# Designing a minibinder against a bacterial molybdopterin synthase catalytic subunit

Target sequence: MDQVLVEIREGAIVRSQVLDCCGDPAHGAQAYFFGAVRDRNEGKFVRGVEYECYETLARKTLELIAKEAVANWGPIKVFVCHAKGYLQIGDVSVAIAVSSPHRAEAFEACRYVIEEIKKRAPIWKQEHYEDGKSEWIKGHTLCSHTRAIPWHHFVGRKIQPDGCGQNHA

Starting binder: QSKSEEEEEKKEKLEKALKALRAIMEFVEENADEMDDEELEKIVQKINELRNAVIKIFRKKKKQ

The predicted pose of the binder on its target:
């Protein structure tokens, strides 16, 4: 069975969906890493982050890194997902899931994958700063055409903002 | 020439360099099928390293 799966995803990653992307009856350990957009960078407040992703190259790089992890710590399963496009404060931009027979391999492989992504992947971010204005509108309520998103943090328990996610109907 | 004008000029030069690196990376992506994966990885890594180095030079002058 193929033990590597990689994705580039438009927009924020849904944490609960990542929890279903690894696992095996022979695997007693699962490790996860979620990288989220912070509200500050280098002492300045950030309004959001845009991820510029060279998707063909990024998929190849992510797949190579994950296969290296399998070679070093296998048998394991590795899922890697990175977001592209504009993300708001708190949105998950990168997610890694590793399942393995025992816990040491899960932690070590997960750490390896995120560190190598940061070194090697052609995924570039650009922070959008709050430009000297003290905006009292905070990141978790930032208004946009996708404002219906707040219901999505319950996706793992509830899928009933379907009306929100299917506004075209 | 003021400090603000020098900082704006340096920022403009930095953005121009980053735009050039972006164009090179786009070219590599468009032609990825004509190269093996090992060559692609080396090229991508070199472009990433150049980008980081250019940004670091901008920051280093800021510390002086």

All structures and binding outcomes described here are computed predictions, not experimental measurements.

## Charged positions along the binder's two helices

The first design combines E41L, I47M and R51Q, and it ranks far lower than the starting binder. In the starting model, binder E41 forms a salt bridge with target R120 and lies against target L64, while I47 and R51 rest on target W124. Leucine cannot keep that charge pair, which may contribute, but the variant has no reliable pose in which to check. The starting binder remains the current lead.

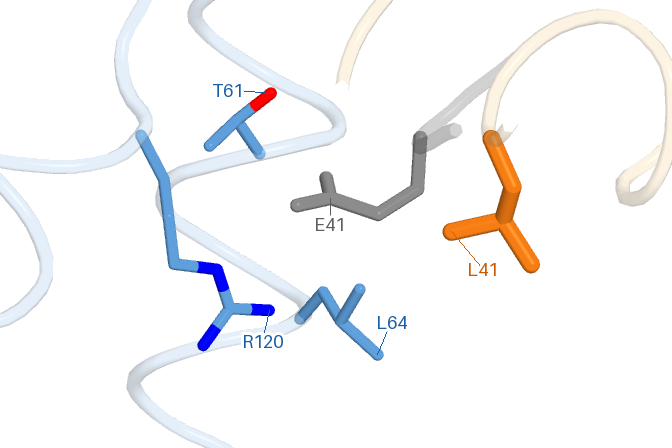
E41L, overlaid on the earlier pose beside target T61, L64 and R120, with the old side chain in gray, the new one in orange and target residues in blue. Each close-up shows one of several predicted models, with close polar atoms joined by dashes; the description keeps to bonds found in a majority of the models.

For R22Y, E29G and D37R together, the predicted effect is negative. Binder R22 and D37 originally pair with target E52 and K60, and E29 hydrogen-bonds to the target backbone from E55 to L57. The substitutions remove one charge, reverse another and put a helix-weakening glycine at position 29. Any of these could explain why the model finds no convincing placement.

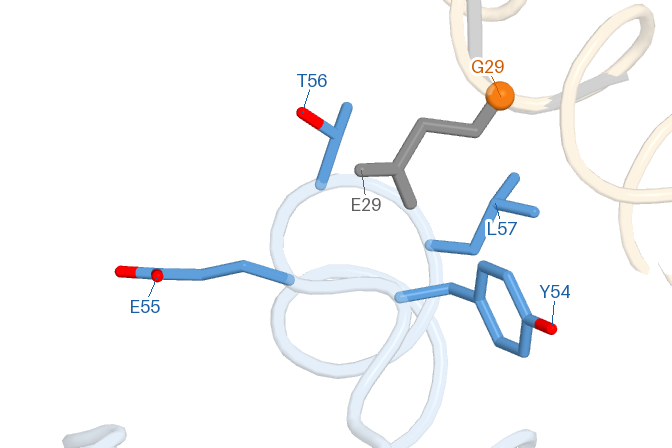
E29G, overlaid on the earlier pose beside target Y54, E55, T56 and L57.

A design with D37P, E41Y and I47F also ranks lower. It gives up the acids that pair with target K60 and R120, and enlarges the side chain facing target W124. The lost charge pairs are a plausible cause, though the pose is too uncertain to confirm this.

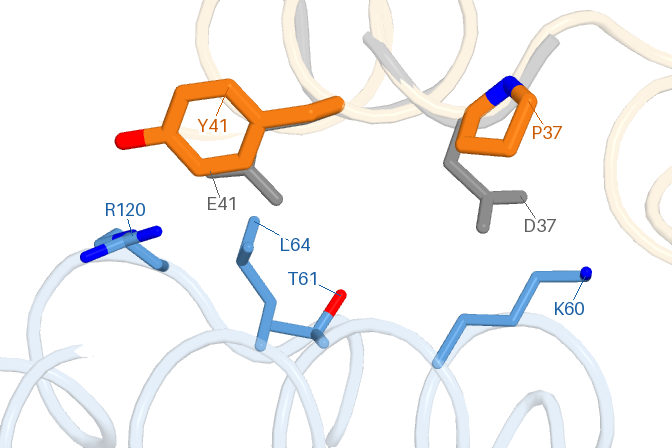
E41Y and D37P, overlaid on the earlier pose near target K60, T61, L64 and R120.

## Positions facing target W124 and K60

With A32I and R51W, the predicted effect is strongly positive, and this design becomes the current lead. The binder adopts a different pose. Where R51 met only target W124, the tryptophan lies against target W124, P150, W151 and F154. Binder A32 only grazed the target, whereas isoleucine settles against target T56 and K60. Both larger nonpolar side chains probably bury more surface, and their contributions cannot be separated.

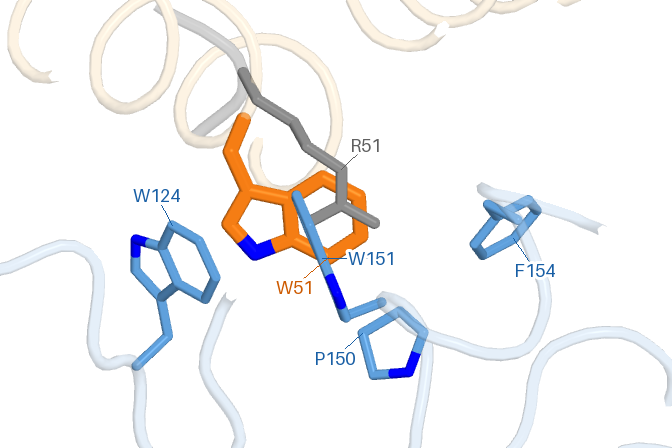
R51W among target W124, P150, W151 and F154, with the old binder overlaid on the new pose.

Combining L40E, W51I and K60T gives a design that ranks far lower than the current lead. Binder L40 had covered target K60 and L64, and W51 had spanned the aromatic cluster, while the binder's own K60 had no stable contact. No dependable pose emerges. A charge on a packing surface and the loss of the broad indole ring are both likely liabilities.

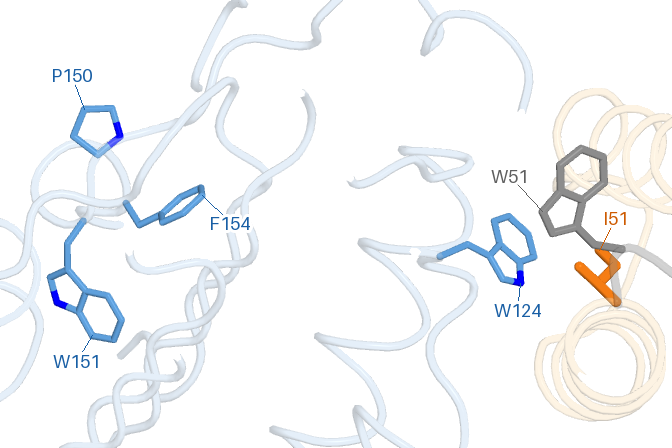
W51I beside target W124, P150, W151 and F154.

## Helix 1 beside target Y54 and T56

The predicted effect of E7Q, E29S and K60A is strongly negative. Binder E7 only brushes target T141 and L142, and binder K60 makes no lasting contact, but E29 now hydrogen-bonds to target Y54 and T56. Serine may be too short to reach both, making it the leading suspect, although the variant cannot be placed with confidence.

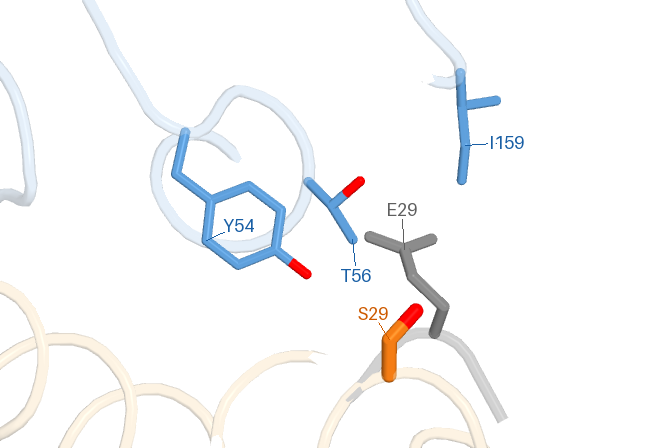
E29S, overlaid on the earlier pose near target Y54, T56 and I159.

E29K with D37N likewise ranks far lower. Lysine replaces a hydrogen-bond acceptor with a positively charged donor, which probably suits target Y54 and T56 poorly. Asparagine also removes the charge from binder D37, which in the current lead sits against target L64. The resulting pose is unresolved.

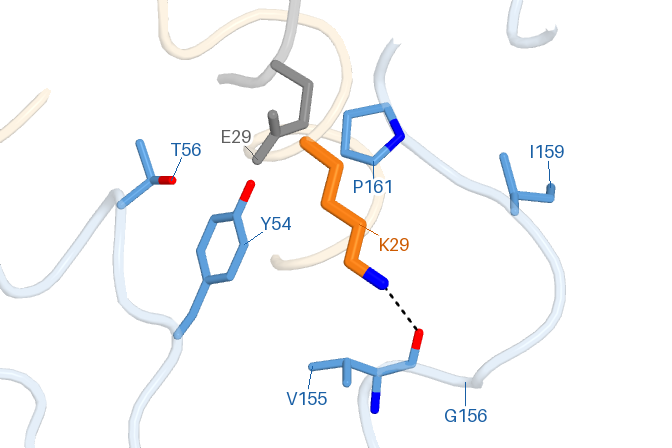
E29K near target Y54, T56, V155 and I159.

Pairing E29F with F58T has a negative predicted effect. Binder F29 packs against target Y54, V155 and I159 but cannot make the glutamate's hydrogen bonds. Threonine gives up the contact between binder F58 and target F154 and merely skims target T146. As the pose shifts, binder I32 gains target L57, while L40 loses target L64 and I47 loses target Y54. The added nonpolar contacts apparently do not repay these losses.

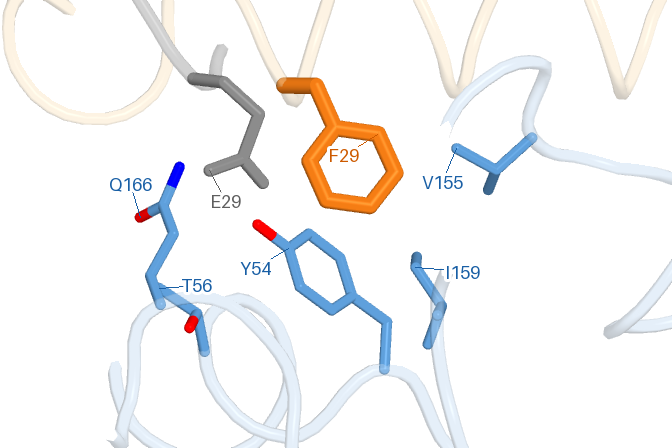
E29F with target Y54, T56, V155 and I159.

The design carrying R22M and E29L ranks far lower. In the current lead, binder R22 hydrogen-bonds to the backbone of target F154, and E29 to target Y54 and T56. Neither replacement can reproduce those bonds, and the model no longer settles on a pose. This suggests that helix 1 relies on polar contacts to hold its position.

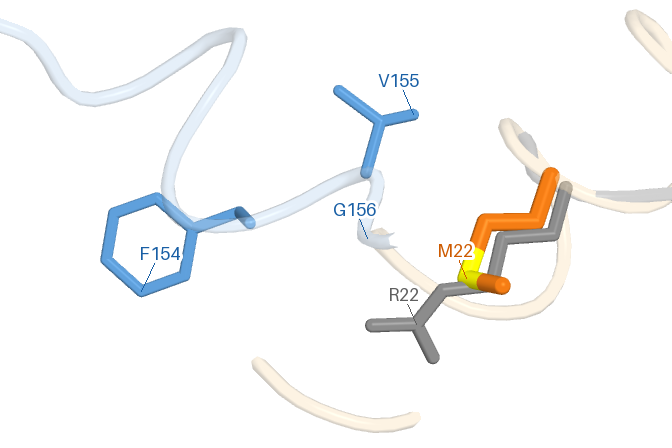
R22M, overlaid on the earlier pose beside target F154, V155 and G156.

## The middle and C-terminal end of helix 2

V44A, R59L and K62D together have a positive predicted effect, and the design takes over as the current lead. Binder V44 touched target L57 and P122, whereas alanine keeps only L57. Position 59 loses a faint contact with target E135 and W136, and position 62 has no steady partner before or after. The pose shifts, with binder V28 leaving target L57 and E41 leaving target L64. These contacts do not explain the gain, though a smaller residue at 44 might let the helix seat differently.

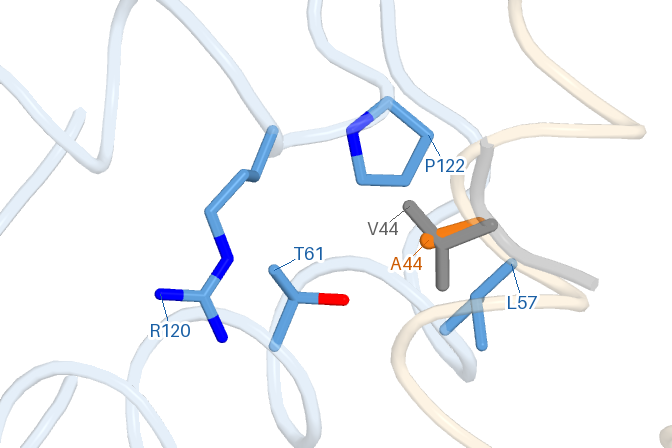
V44A beside target L57, T61, R120 and P122.

With E29N and F58L, the design ranks far lower than the new lead. Binder N29 retains the hydrogen bond to target Y54 but loses T56, and L58 no longer reaches target I149 as the phenylalanine did. In the shifted pose, binder I32 picks up target L57. However, binder L21, I47 and W51 separate from target F154, L57 and I149, respectively. Shortening side chains at two distant sites seems to loosen the packing between them.

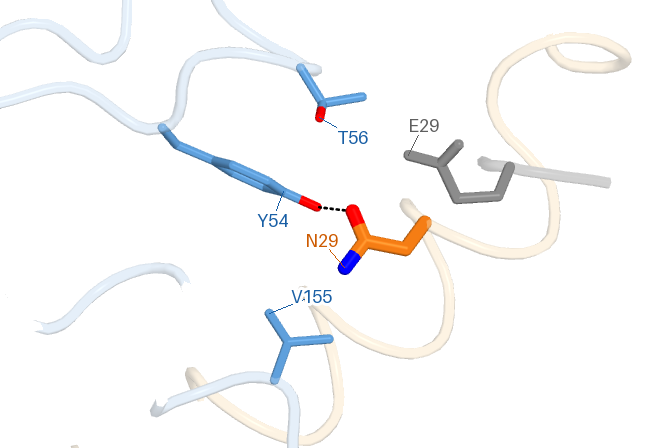
E29N with target Y54, T56 and V155.

## The central face around target Y54, W151 and R120

The predicted effect is negative for M25V, D33N and F58L. Binder M25 stretches across target Y54, W151, F154 and V155 and makes a backbone hydrogen bond to Y54. Valine keeps only the packing with Y54 and W151. Here L58 still contacts target I149, and position 33 still just grazes target K60. The pose moves, bringing binder I47 onto target W151 but breaking the hydrogen bond from N48 to target W124. The shorter reach of valine is a reasonable explanation, though it is not tested alone.

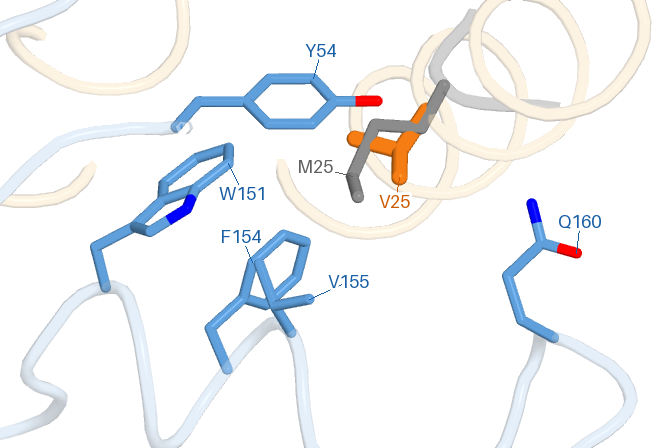
M25V near target Y54, W151, F154 and V155.

A design bearing M25L, E41M and A44D ranks far lower and has no credible pose. Leucine is branched and may fit the space of binder M25 less well. Methionine at 41 removes the salt bridge with target R120, although it also relieves a like-charge approach to target E68. Aspartate at 44 puts a charge where alanine meets the nonpolar target L57, which is probably costly.

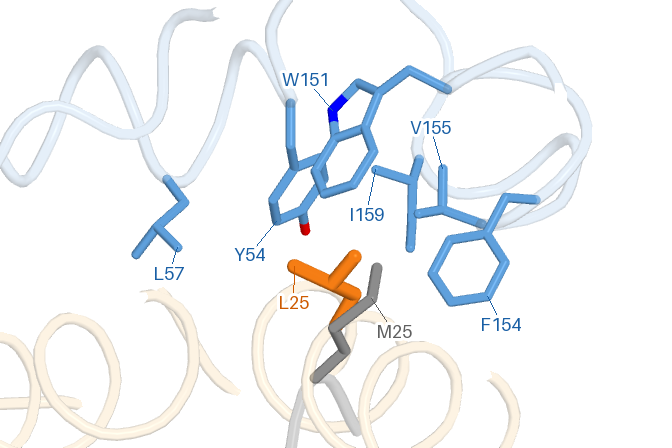
M25L among target Y54, L57, W151, F154 and V155.

For L14Y, N48W and F58H, the predicted effect is strongly negative. Binder L14 and F58 both lie against target I149, and N48 hydrogen-bonds to target W124 and the backbone of R120. Tryptophan is probably too bulky to preserve that compact polar arrangement, and the other substitutions bring polar groups to a hydrophobic contact. The model offers no firm placement to distinguish these causes.

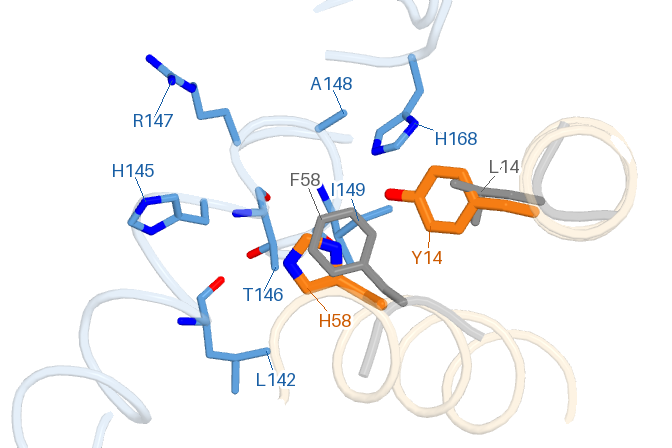
F58H and L14Y, overlaid on the earlier pose near target H145, T146 and I149.

R22L, V28Y and E41W yield a design that ranks far lower. It removes the side chains that bond to the backbone of target F154 and pair with target R120, and it puts a large ring where binder V28 meets target Y54. Lost polar contacts and crowding could both account for the indeterminate pose.

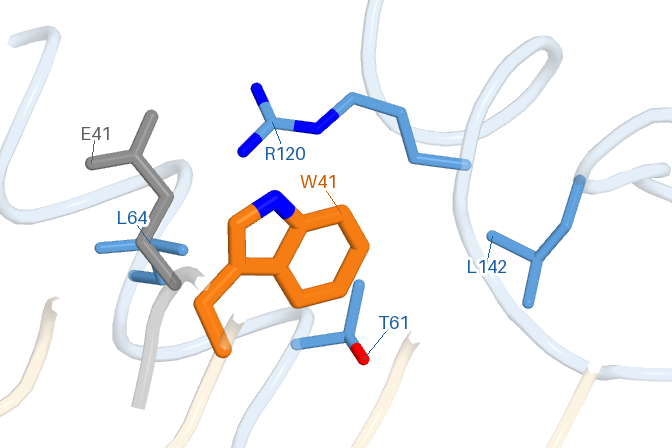
E41W beside target T61, L64, R120 and L142.

## Packing around target L57, L64 and F154

E29M, D37P and F58L have a strongly negative predicted effect, with no well-defined pose. Methionine has roughly the reach of binder E29 but lacks the carboxylate that bonds to target Y54 and T56, so length alone may not suffice. The design also alters the binder residues touching target L64 and I149, which leaves the cause open.

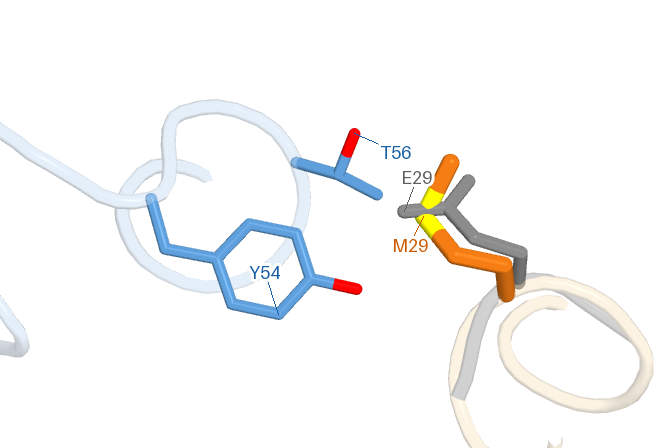
E29M, overlaid on the earlier pose beside target Y54 and T56.

The design with L18A, I47V and I55V ranks higher and becomes the current lead. Binder A18 still touches target F154. V47 keeps target L57 and W124 while exchanging Y54 for W151, and position 55 loses a marginal contact with target I149. The pose shifts so that binder L14 and A17 reach target F154 and L21 reaches target V155. Binder R22 and M25 leave F154, with R22 now bonding to the backbone of target V155. The smaller side chains may let the helices fit more closely around the target's aromatic residues, but no single substitution can be credited.

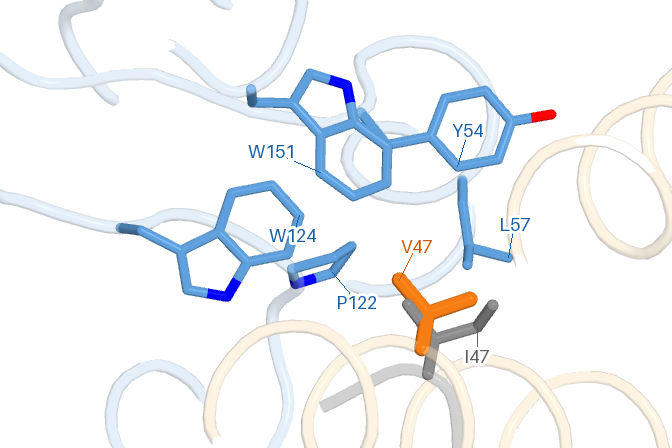
I47V among target Y54, L57, P122, W124 and W151.

With D33N and L40V, the predicted effect is essentially neutral, and the current lead is retained. Position 33 loses its faint contact with target K60. Valine at 40 keeps target K60 but no longer reaches L64, while binder D37 gains a salt bridge with target K67. These changes may offset each other.

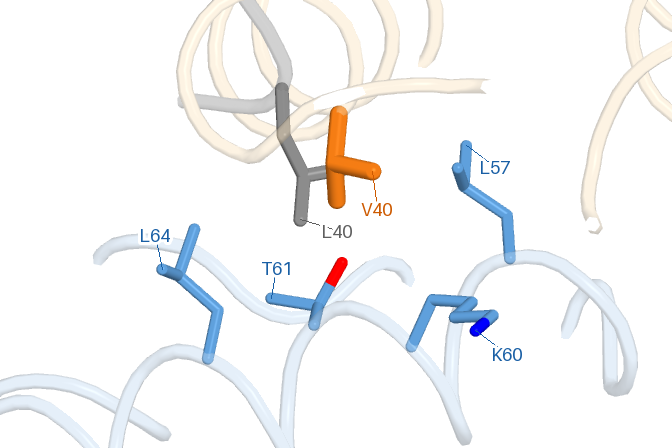
L40V near target L57, K60, T61 and L64.

## The interface as a whole

The best design carries L18A, A32I, V44A, I47V, R51W, I55V, R59L and K62D. It ranks far higher than the starting binder, and its interface is predicted with confidence.

Final binder: QSKSEEEEEKKEKLEKAAKALRAIMEFVEENIDEMDDEELEKIAQKVNELWNAVVKIFLKKDKQ

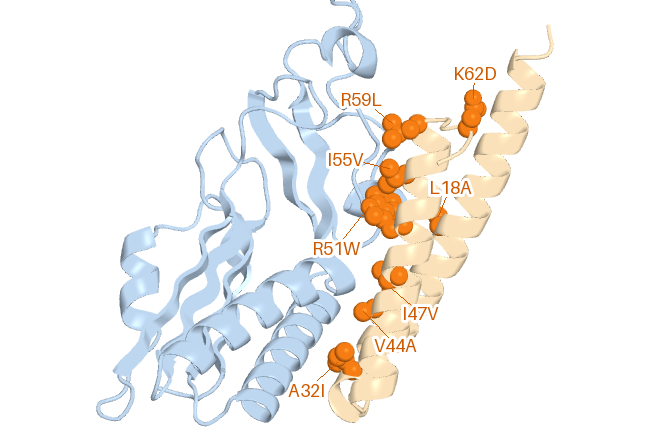
The final complex, with the target in pale blue, the binder in pale orange and side chains that differ from the start as orange spheres.

The predictions favor broad nonpolar coverage of target W124, W151, F154 and V155. Tryptophan at binder position 51 spans the three aromatic residues, while L14, A17, A18, L21, V54 and F58 surround target F154. A long, flexible methionine at 25 links target Y54, W151 and V155. Small nonpolar residues at 44 and 47 suit target L57, and I32 and L40 cover the target helix from T56 to L64.

The favored designs also keep specific polar partners: binder E29 for target Y54 and T56, R22 for the backbone around target F154 and V155, E41 for target R120, and N48 for target W124 and the R120 backbone. Every design that replaces one of these ranks lower, although each carries other substitutions too. With the same caveat, the predictions argue against acids at binder positions 40 and 44, smaller side chains at 51 and 58, branched ones at 25, and exchanging the polar partners for hydrophobic bulk.